Designing a minibinder against a YHS domain-containing protein

Target sequence: MKKLVLLVLILVFGVSSAQNDAKRASQYNLENKTAIQGYDPVGYFSQGKAVKGKKGISASYQGVIYNFSSGENKNAFLKNPSKYEPQYGGWCAYAMGSAGEKVEINPETFKITDGKLFLFYNAFFNNTLKSWNKDEVNLKTQADDNWKKIYK

Starting binder, the initial reference: EEEEEEMEEEEEEAERKTDELLDVLQEDYKRYLELKRREGLFNEEEREEFRRMRRRLKSRLFIYREFQRELKELRKRLKRLRRRLRRRRRRR

Predicted starting complex, target first:
Amino acid sequence: MKKLVLLVLILVFGVSSAQNDAKRASQYNLENKTAIQGYDPVGYFSQGKAVKGKKGISASYQGVIYNFSSGENKNAFLKNPSKYEPQYGGWCAYAMGSAGEKVEINPETFKITDGKLFLFYNAFFNNTLKSWNKDEVNLKTQADDNWKKIYK
Amino acid sequence: EEEEEEMEEEEEEAERKTDELLDVLQEDYKRYLELKRREGLFNEEEREEFRRMRRRLKSRLFIYREFQRELKELRKRLKRLRRRLRRRRRRR
Repeated sequence: MKKLVLLVLILVFGVSSAQNDAKRASQYNLENKTAIQGYDPVGYFSQGKAVKGKKGISASYQGVIYNFSSGENKNAFLKNPSKYEPQYGGWCAYAMGSAGEKVEINPETFKITDGKLFLFYNAFFNNTLKSWNKDEVNLKTQADDNWKKIYK
Repeated sequence: EEEEEEMEEEEEEAERKTDELLDVLQEDYKRYLELKRREGLFNEEEREEFRRMRRRLKSRLFIYREFQRELKELRKRLKRLRRRLRRRRRRR
């Protein structure tokens, strides 16, 4: 009885964790399971700019692979992953706010607001960060709500 | 007026951007259809490239809809301005 209950708890925990990883991997903006097109998520915060990561310096966090430009940045990420992960799975914040759509980003077009990383589409003479800045409070509220609907 | 000229230039630029993106979308869609016919035959590298192509097409469609919306709004504003200016000329 007690061993069977313990075995069931282990199986339920293992299945729940694998389901979470698969859900994140399916919803996040990934290329070859790698987020932010291989840019270093910590570099935005520590260096204030977009820095490409290296394939040899990477970590997997709940189904998502991140590349880092240094071992120091990798260690910082592992200590507190949720601090450095991009909002809305790494999809364009403007498109998520305005239409609830998953739109690709330019890793070099970003904004940090209230300690959180936001990424933006920027191509074909359309820098959506500029559009975001014109109505950021409303767009962020809408993006948070839309992402919640998509992710859940 | 100078305001009308500025609005006309803005509308022309918005139209040019919209037409340019439409041309790109038509080429993207042709390539997408060609790849999709062979989708079942892709190796892992080709599958990843196809996923990237789909994302790019979907993203550009979103931006195209944004451009169309901007163009329609600019055209409405320009029409209202021209009507206002014609009324002012008749009163003089």

All structures and effects here are computed, with outcomes drawn from comparing predicted interfaces rather than from measurement.

1. Q: What does E48K/R65P, in the binder's second helix, do to the complex?
A: It is predicted to destabilize it severely. In the reference, E48 lies against target E31 and N32 and hydrogen bonds to the N32 backbone, while R65 forms a salt bridge with target E101. The mutant cannot be placed reliably on the target. Charge reversal and a helix-breaking proline are both plausible causes.

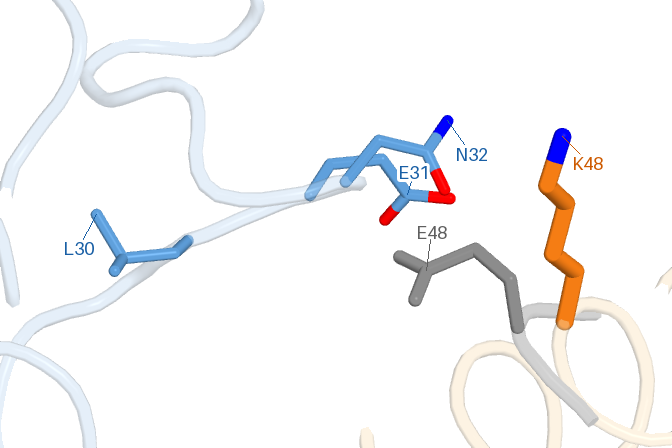
E48K near target L30, E31 and N32, with the old side chain gray, the new one orange and target residues blue. In every panel, a dashed line is a polar contact in that particular model; the text follows the consensus of the predictions, so the two can differ.

2. Q: How does L21A, in the first helix, fare?
A: A large destabilization is predicted. L21 rests against the ring of target F124, whereas alanine only grazes target N126. Binder E48 also loses its hold on target N32. The leucine probably supplies nonpolar bulk that a methyl group cannot replace.

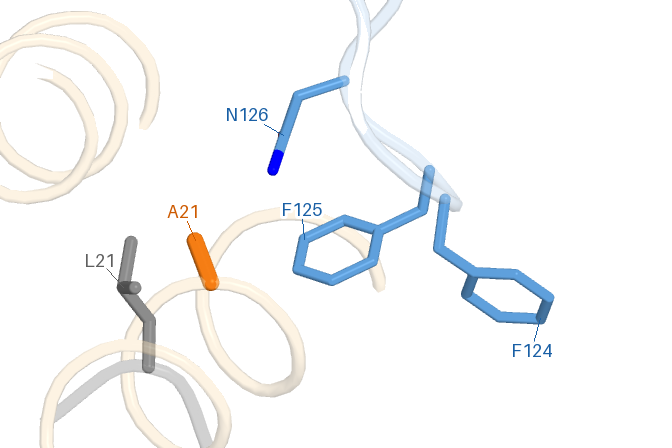
L21A beside target F124, F125 and N126.

3. Q: What follows from E20Y/R52L, one change in each helix?
A: The pair is predicted to stabilize the complex and becomes the reference. E20 only brushed target F125, but tyrosine packs against target F124. Position 52 trades its salt bridge with target E31 for packing on that residue. Binder R51 gains a hydrogen bond to the target's L30 backbone, and binder R55 one to target N29. Aromatic packing may help, though neither change is tested alone.

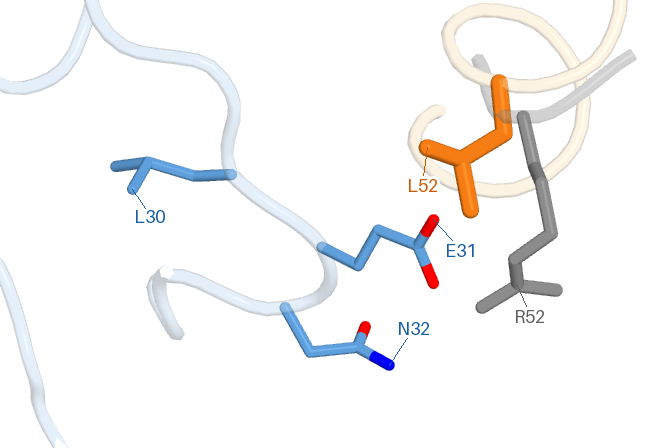
R52L beside target L30, E31 and N32.

4. Q: What is the effect of E15A in the first helix with E66D in the second?
A: The complex is predicted to be destabilized. Position 15 has no lasting target contact in either form, and D66 keeps the hydrogen bond and packing that E66 makes with target Y94. The contacts do not explain the loss.

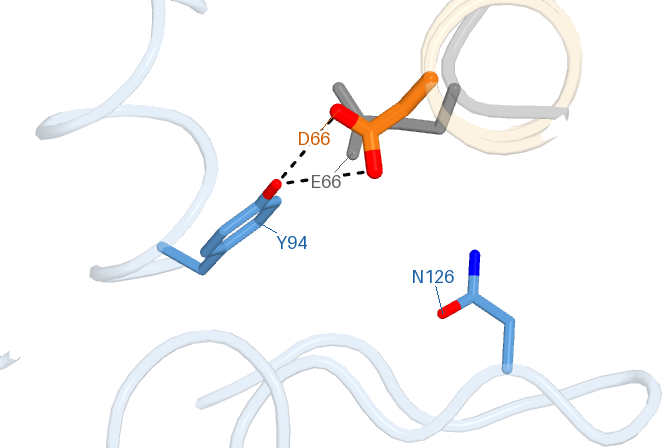
E66D near target Y94 and N126.

5. Q: What happens with F62Y, which adds a hydroxyl in the second helix?
A: This is predicted to destabilize the complex greatly. F62 sits against target Y94, A95, A99 and V103, a largely nonpolar patch. Tyrosine gains a hydrogen bond to target S98 and packing on E101, but leaves Y94, and binder R65 loses its salt bridge with E101. Accommodating the hydroxyl seems to cost more than the new bond returns.

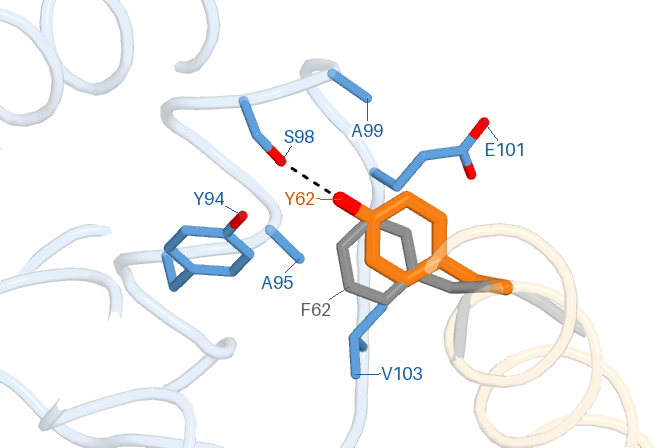
F62Y among target Y94, A95, S98, A99, E101 and V103.

6. Q: How does the complex respond to L21Q in the first helix?
A: The prediction is destabilization. Glutamine replaces leucine's packing on target F124 with a hydrogen bond to that residue's backbone. Binder Y20 gains contact with target F125 and binder R60 bonds to target Y121, yet these do not compensate. Nonpolar contact with the ring appears to be worth more.

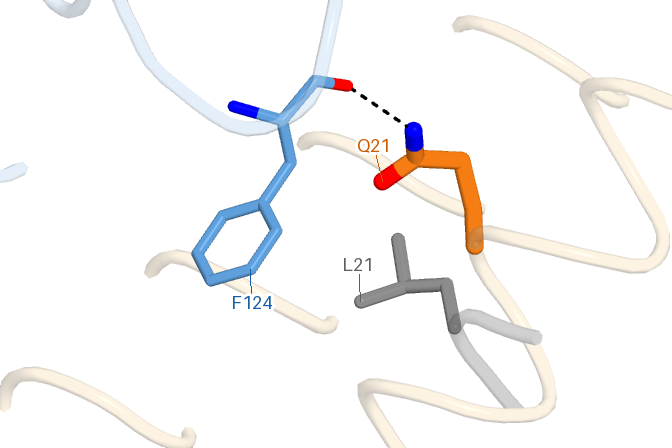
L21Q beside target F124.

7. Q: What does L52F/E66S, in the second helix, do?
A: It is predicted to destabilize the complex sharply. F52 packs on target E31 as leucine did, but S66 gives up the hydrogen bond and packing with target Y94. Binder E48, R51 and R55 also lose their polar links to target N32, L30 and E31, respectively. The ring may crowd that loop, and serine may be too short for Y94.

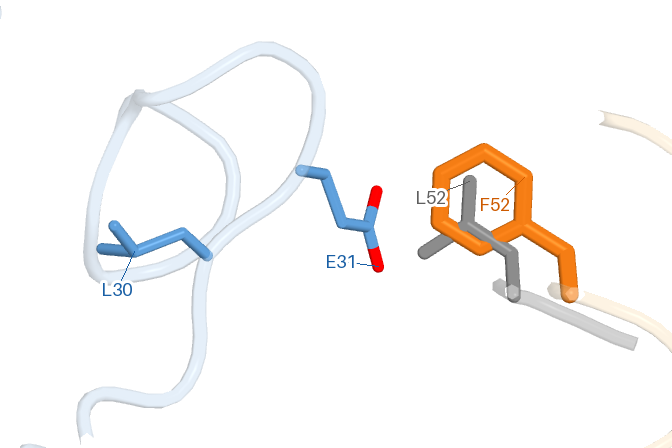
L52F beside target L30 and E31.

8. Q: What comes of L21M in the first helix with R65L in the second?
A: Together they are predicted to destabilize the complex. Methionine still contacts target F124, but L65 cannot form the salt bridge with target E101. The binder shifts, with its F62 leaving target Y94 and gaining E101, and its hydrogen bonds to the target's L30 and N32 backbones disappear. The missing salt bridge may have helped set the pose.

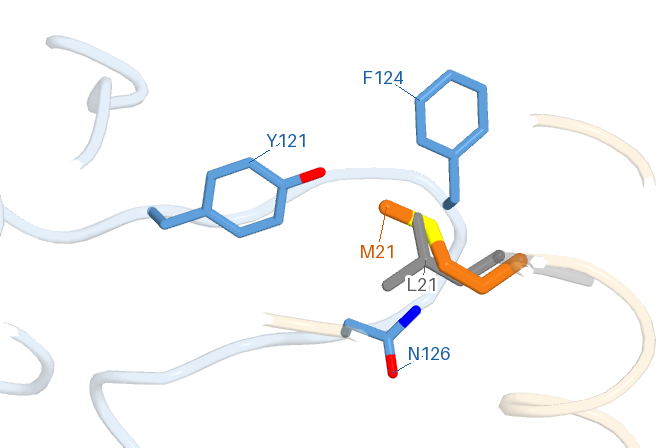
L21M near target Y121, F124 and N126, with the old binder laid onto the new pose.

9. Q: How does E48D/R65M, in the second helix, compare with the reference?
A: Destabilization is predicted. Aspartate keeps the charge but no longer reaches target N32, and methionine loses the salt bridge with target E101. Binder R51 and R55 lose polar links to target L30 and E31, and binder F62 again leaves target Y94. Length probably matters at 48 and charge at 65, though their shares cannot be separated.

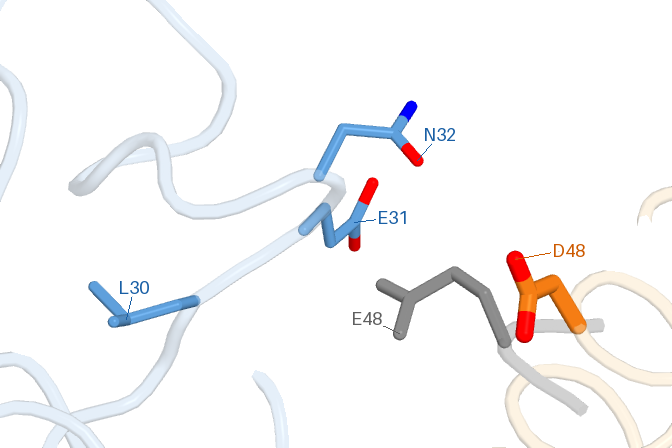
E48D near target L30, E31 and N32.

10. Q: What results from L21A/E48L, which alters both helices?
A: The complex is predicted to be strongly destabilized. A21 has no steady target contact, and L48 only skims target N32, lacking a polar group to bond with its backbone. The links from binder R51 to target L30 and binder R55 to target E31 also go. L21A alone was very costly in mutant 2, so the part played by E48L is uncertain.

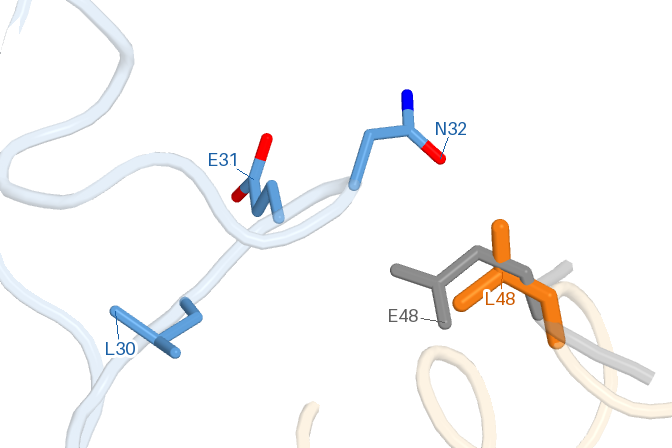
E48L near target L30, E31 and N32.

11. Q: What does R55K, a swap of basic residues in the second helix, do?
A: It is predicted to stabilize the complex, and this mutant becomes the reference. Lysine keeps arginine's hydrogen bond to target N29, salt bridge with E31 and packing on W91, but drops the bond to the L30 backbone. The slimmer side chain may fit more easily, although the contacts show no clear reason for the gain.

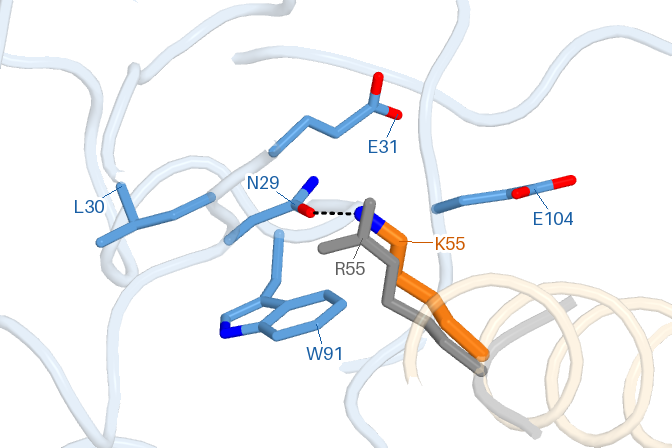
R55K among target N29, L30, E31, W91 and E104.

12. Q: How does V24K in the first helix fare with E66D in the second?
A: The pair is predicted to destabilize the complex. K24 packs on target F124 as valine did, and D66 retains both kinds of contact with target Y94, so the contacts leave the result unexplained. E66D also appears in mutant 4, which casts suspicion on the shorter acid without isolating it.

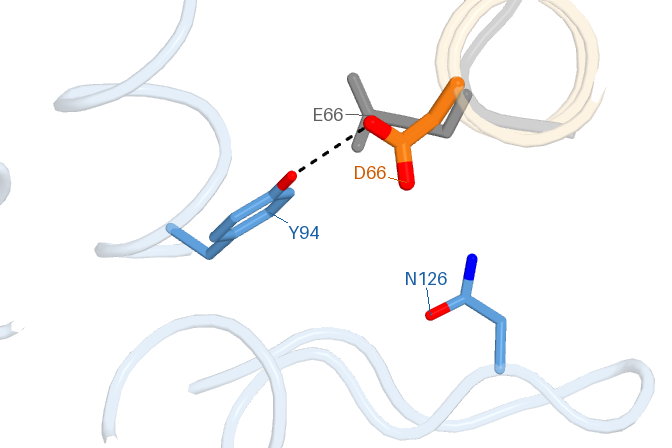
E66D near target Y94 and N126.

13. Q: What is the effect of K17N/V24K, both in the first helix?
A: A destabilized complex is predicted. K17 only grazed target F125, whereas N17 packs against it, as binder Y20 now does too. K24 stays on target F124. Its charge may suit this aromatic surface poorly, but either change could be responsible.

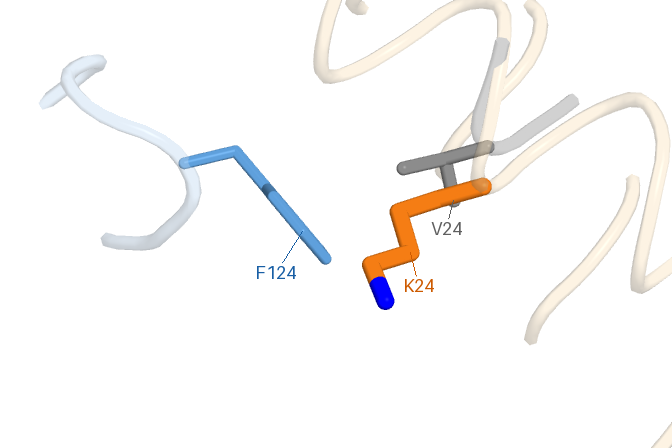
V24K beside target F124.

14. Q: What happens with R60E/E66Q in the second helix?
A: These changes are predicted to destabilize the complex. Position 60 still packs on target F124 despite its reversed charge. Q66 loses the hydrogen bond to target Y94 and only brushes Y94 and N126, while binder S59 slips off target V103. A carboxylate may be the better partner for the tyrosine hydroxyl, though R60E could also contribute.

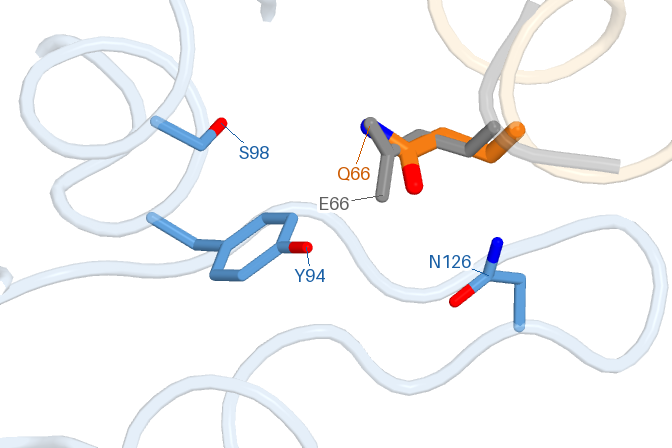
E66Q near target Y94, S98 and N126.

15. Q: What does K17N, in the first helix, do by itself?
A: It is predicted to destabilize the complex, even though asparagine packs on target F125, which lysine hardly reached. The contacts do not account for this, but asparagine's low helix propensity might. This change could therefore be enough to explain mutant 13.

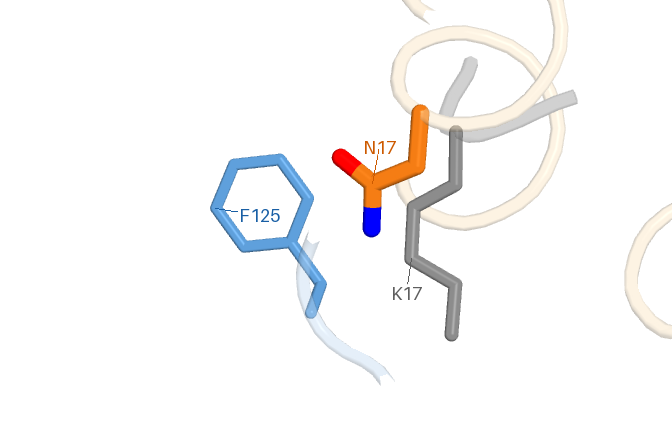
K17N beside target F125.

16. Q: How does R60L, in the second helix, affect the complex?
A: Stability is predicted to be essentially unchanged, and the reference stays. Leucine packs on target F124 just as arginine did. This suggests that the contact uses arginine's hydrocarbon stem and does not need its positive charge.

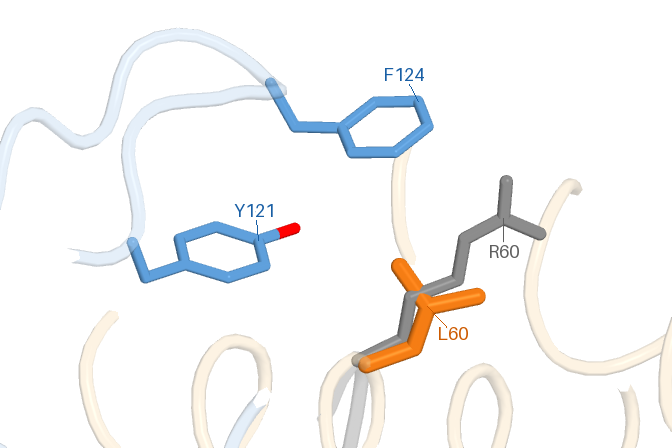
R60L near target Y121 and F124.

17. Q: What follows from V24L in the first helix with R56N in the second?
A: The combination is predicted to destabilize the complex. L24 keeps contact with target F124, and position 56 remains at the fringe of target E104. Binder K55 gains a salt bridge with E104 while binder S59 stops packing on it. Neither the extra bulk nor the asparagine can be singled out as the cause.

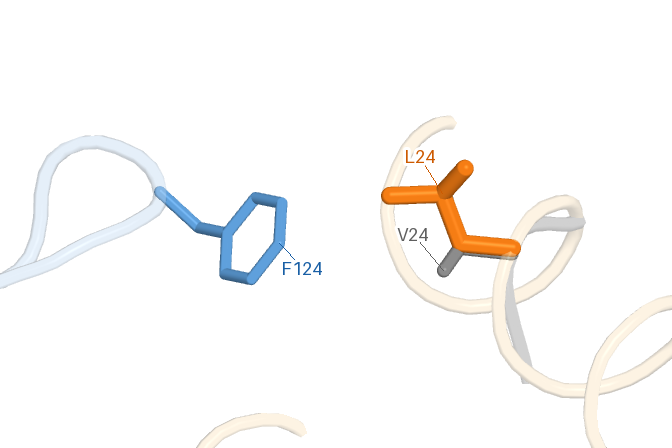
V24L beside target F124.

18. Q: What does F62M, in the second helix, do?
A: A large destabilization is predicted. Methionine keeps target A95 and V103 and picks up E101, but loses Y94 and A99. Binder R65 also loses its salt bridge with E101, and binder E66 its hydrogen bond to Y94. Taken with F62Y, this suggests the patch needs phenylalanine's particular shape, a flat ring without a polar tip.

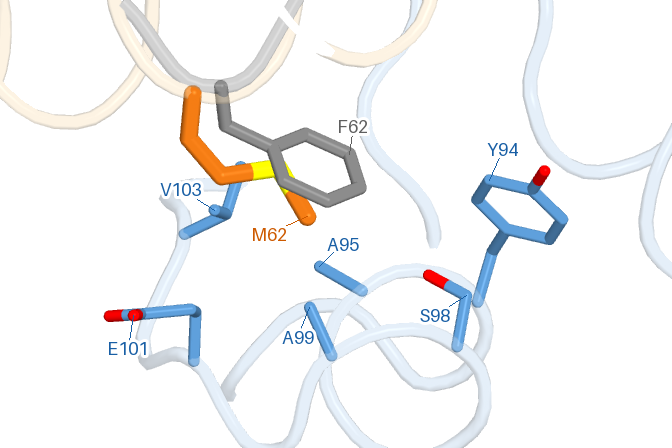
F62M among target Y94, A95, S98, A99, E101 and V103.

The best design overall is mutant 11, which carries E20Y/R52L/R55K. It is predicted to form a more stable complex than the starting binder, with a confidently modelled interface.

Final sequence: EEEEEEMEEEEEEAERKTDYLLDVLQEDYKRYLELKRREGLFNEEEREEFRLMRKRLKSRLFIYREFQRELKELRKRLKRLRRRLRRRRRRR

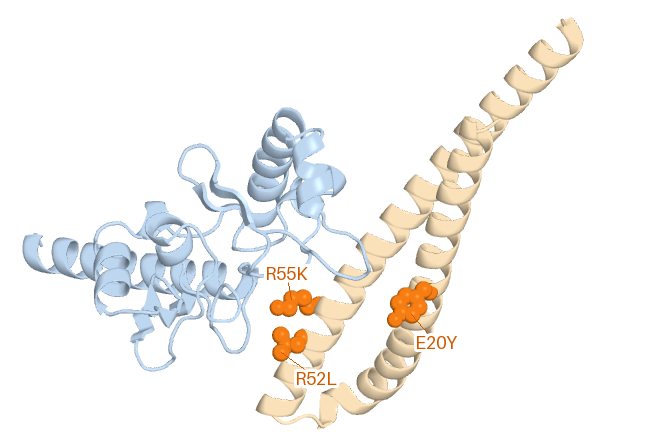
The whole final complex, with the target pale blue, the binder pale orange and side chains that differ from the start as orange spheres.

The predictions favor nonpolar packing at two sites on this target. Binder F62 fits against target Y94, A95, A99 and V103, and both tyrosine and methionine do much worse there. Target F124 is covered by binder Y20, L21, V24 and R60. Leucine is favored at 21 over small or polar residues, while 60 accepts arginine or leucine. Nearby, binder S59 meets target V103 and E104, binder I63 meets target Y121 and N126, and binder F67 meets N126, though these three binder positions are untested.

Polar contacts complete the interface. At the target loop from N29 to N32, the favored binder has E48 and R51 bonding to the backbone, leucine at 52 against E31, and lysine at 55 pairing with E31. Binder R65 pairs with target E101, and binder E66 bonds to target Y94. Every mutant altering 48, 65 or 66 is predicted to be less stable, although each carries a second change.

The predictions thus argue against shortening or neutralizing those charged residues, placing proline in a binding helix or asparagine at 17, and trading close nonpolar packing for a new hydrogen bond.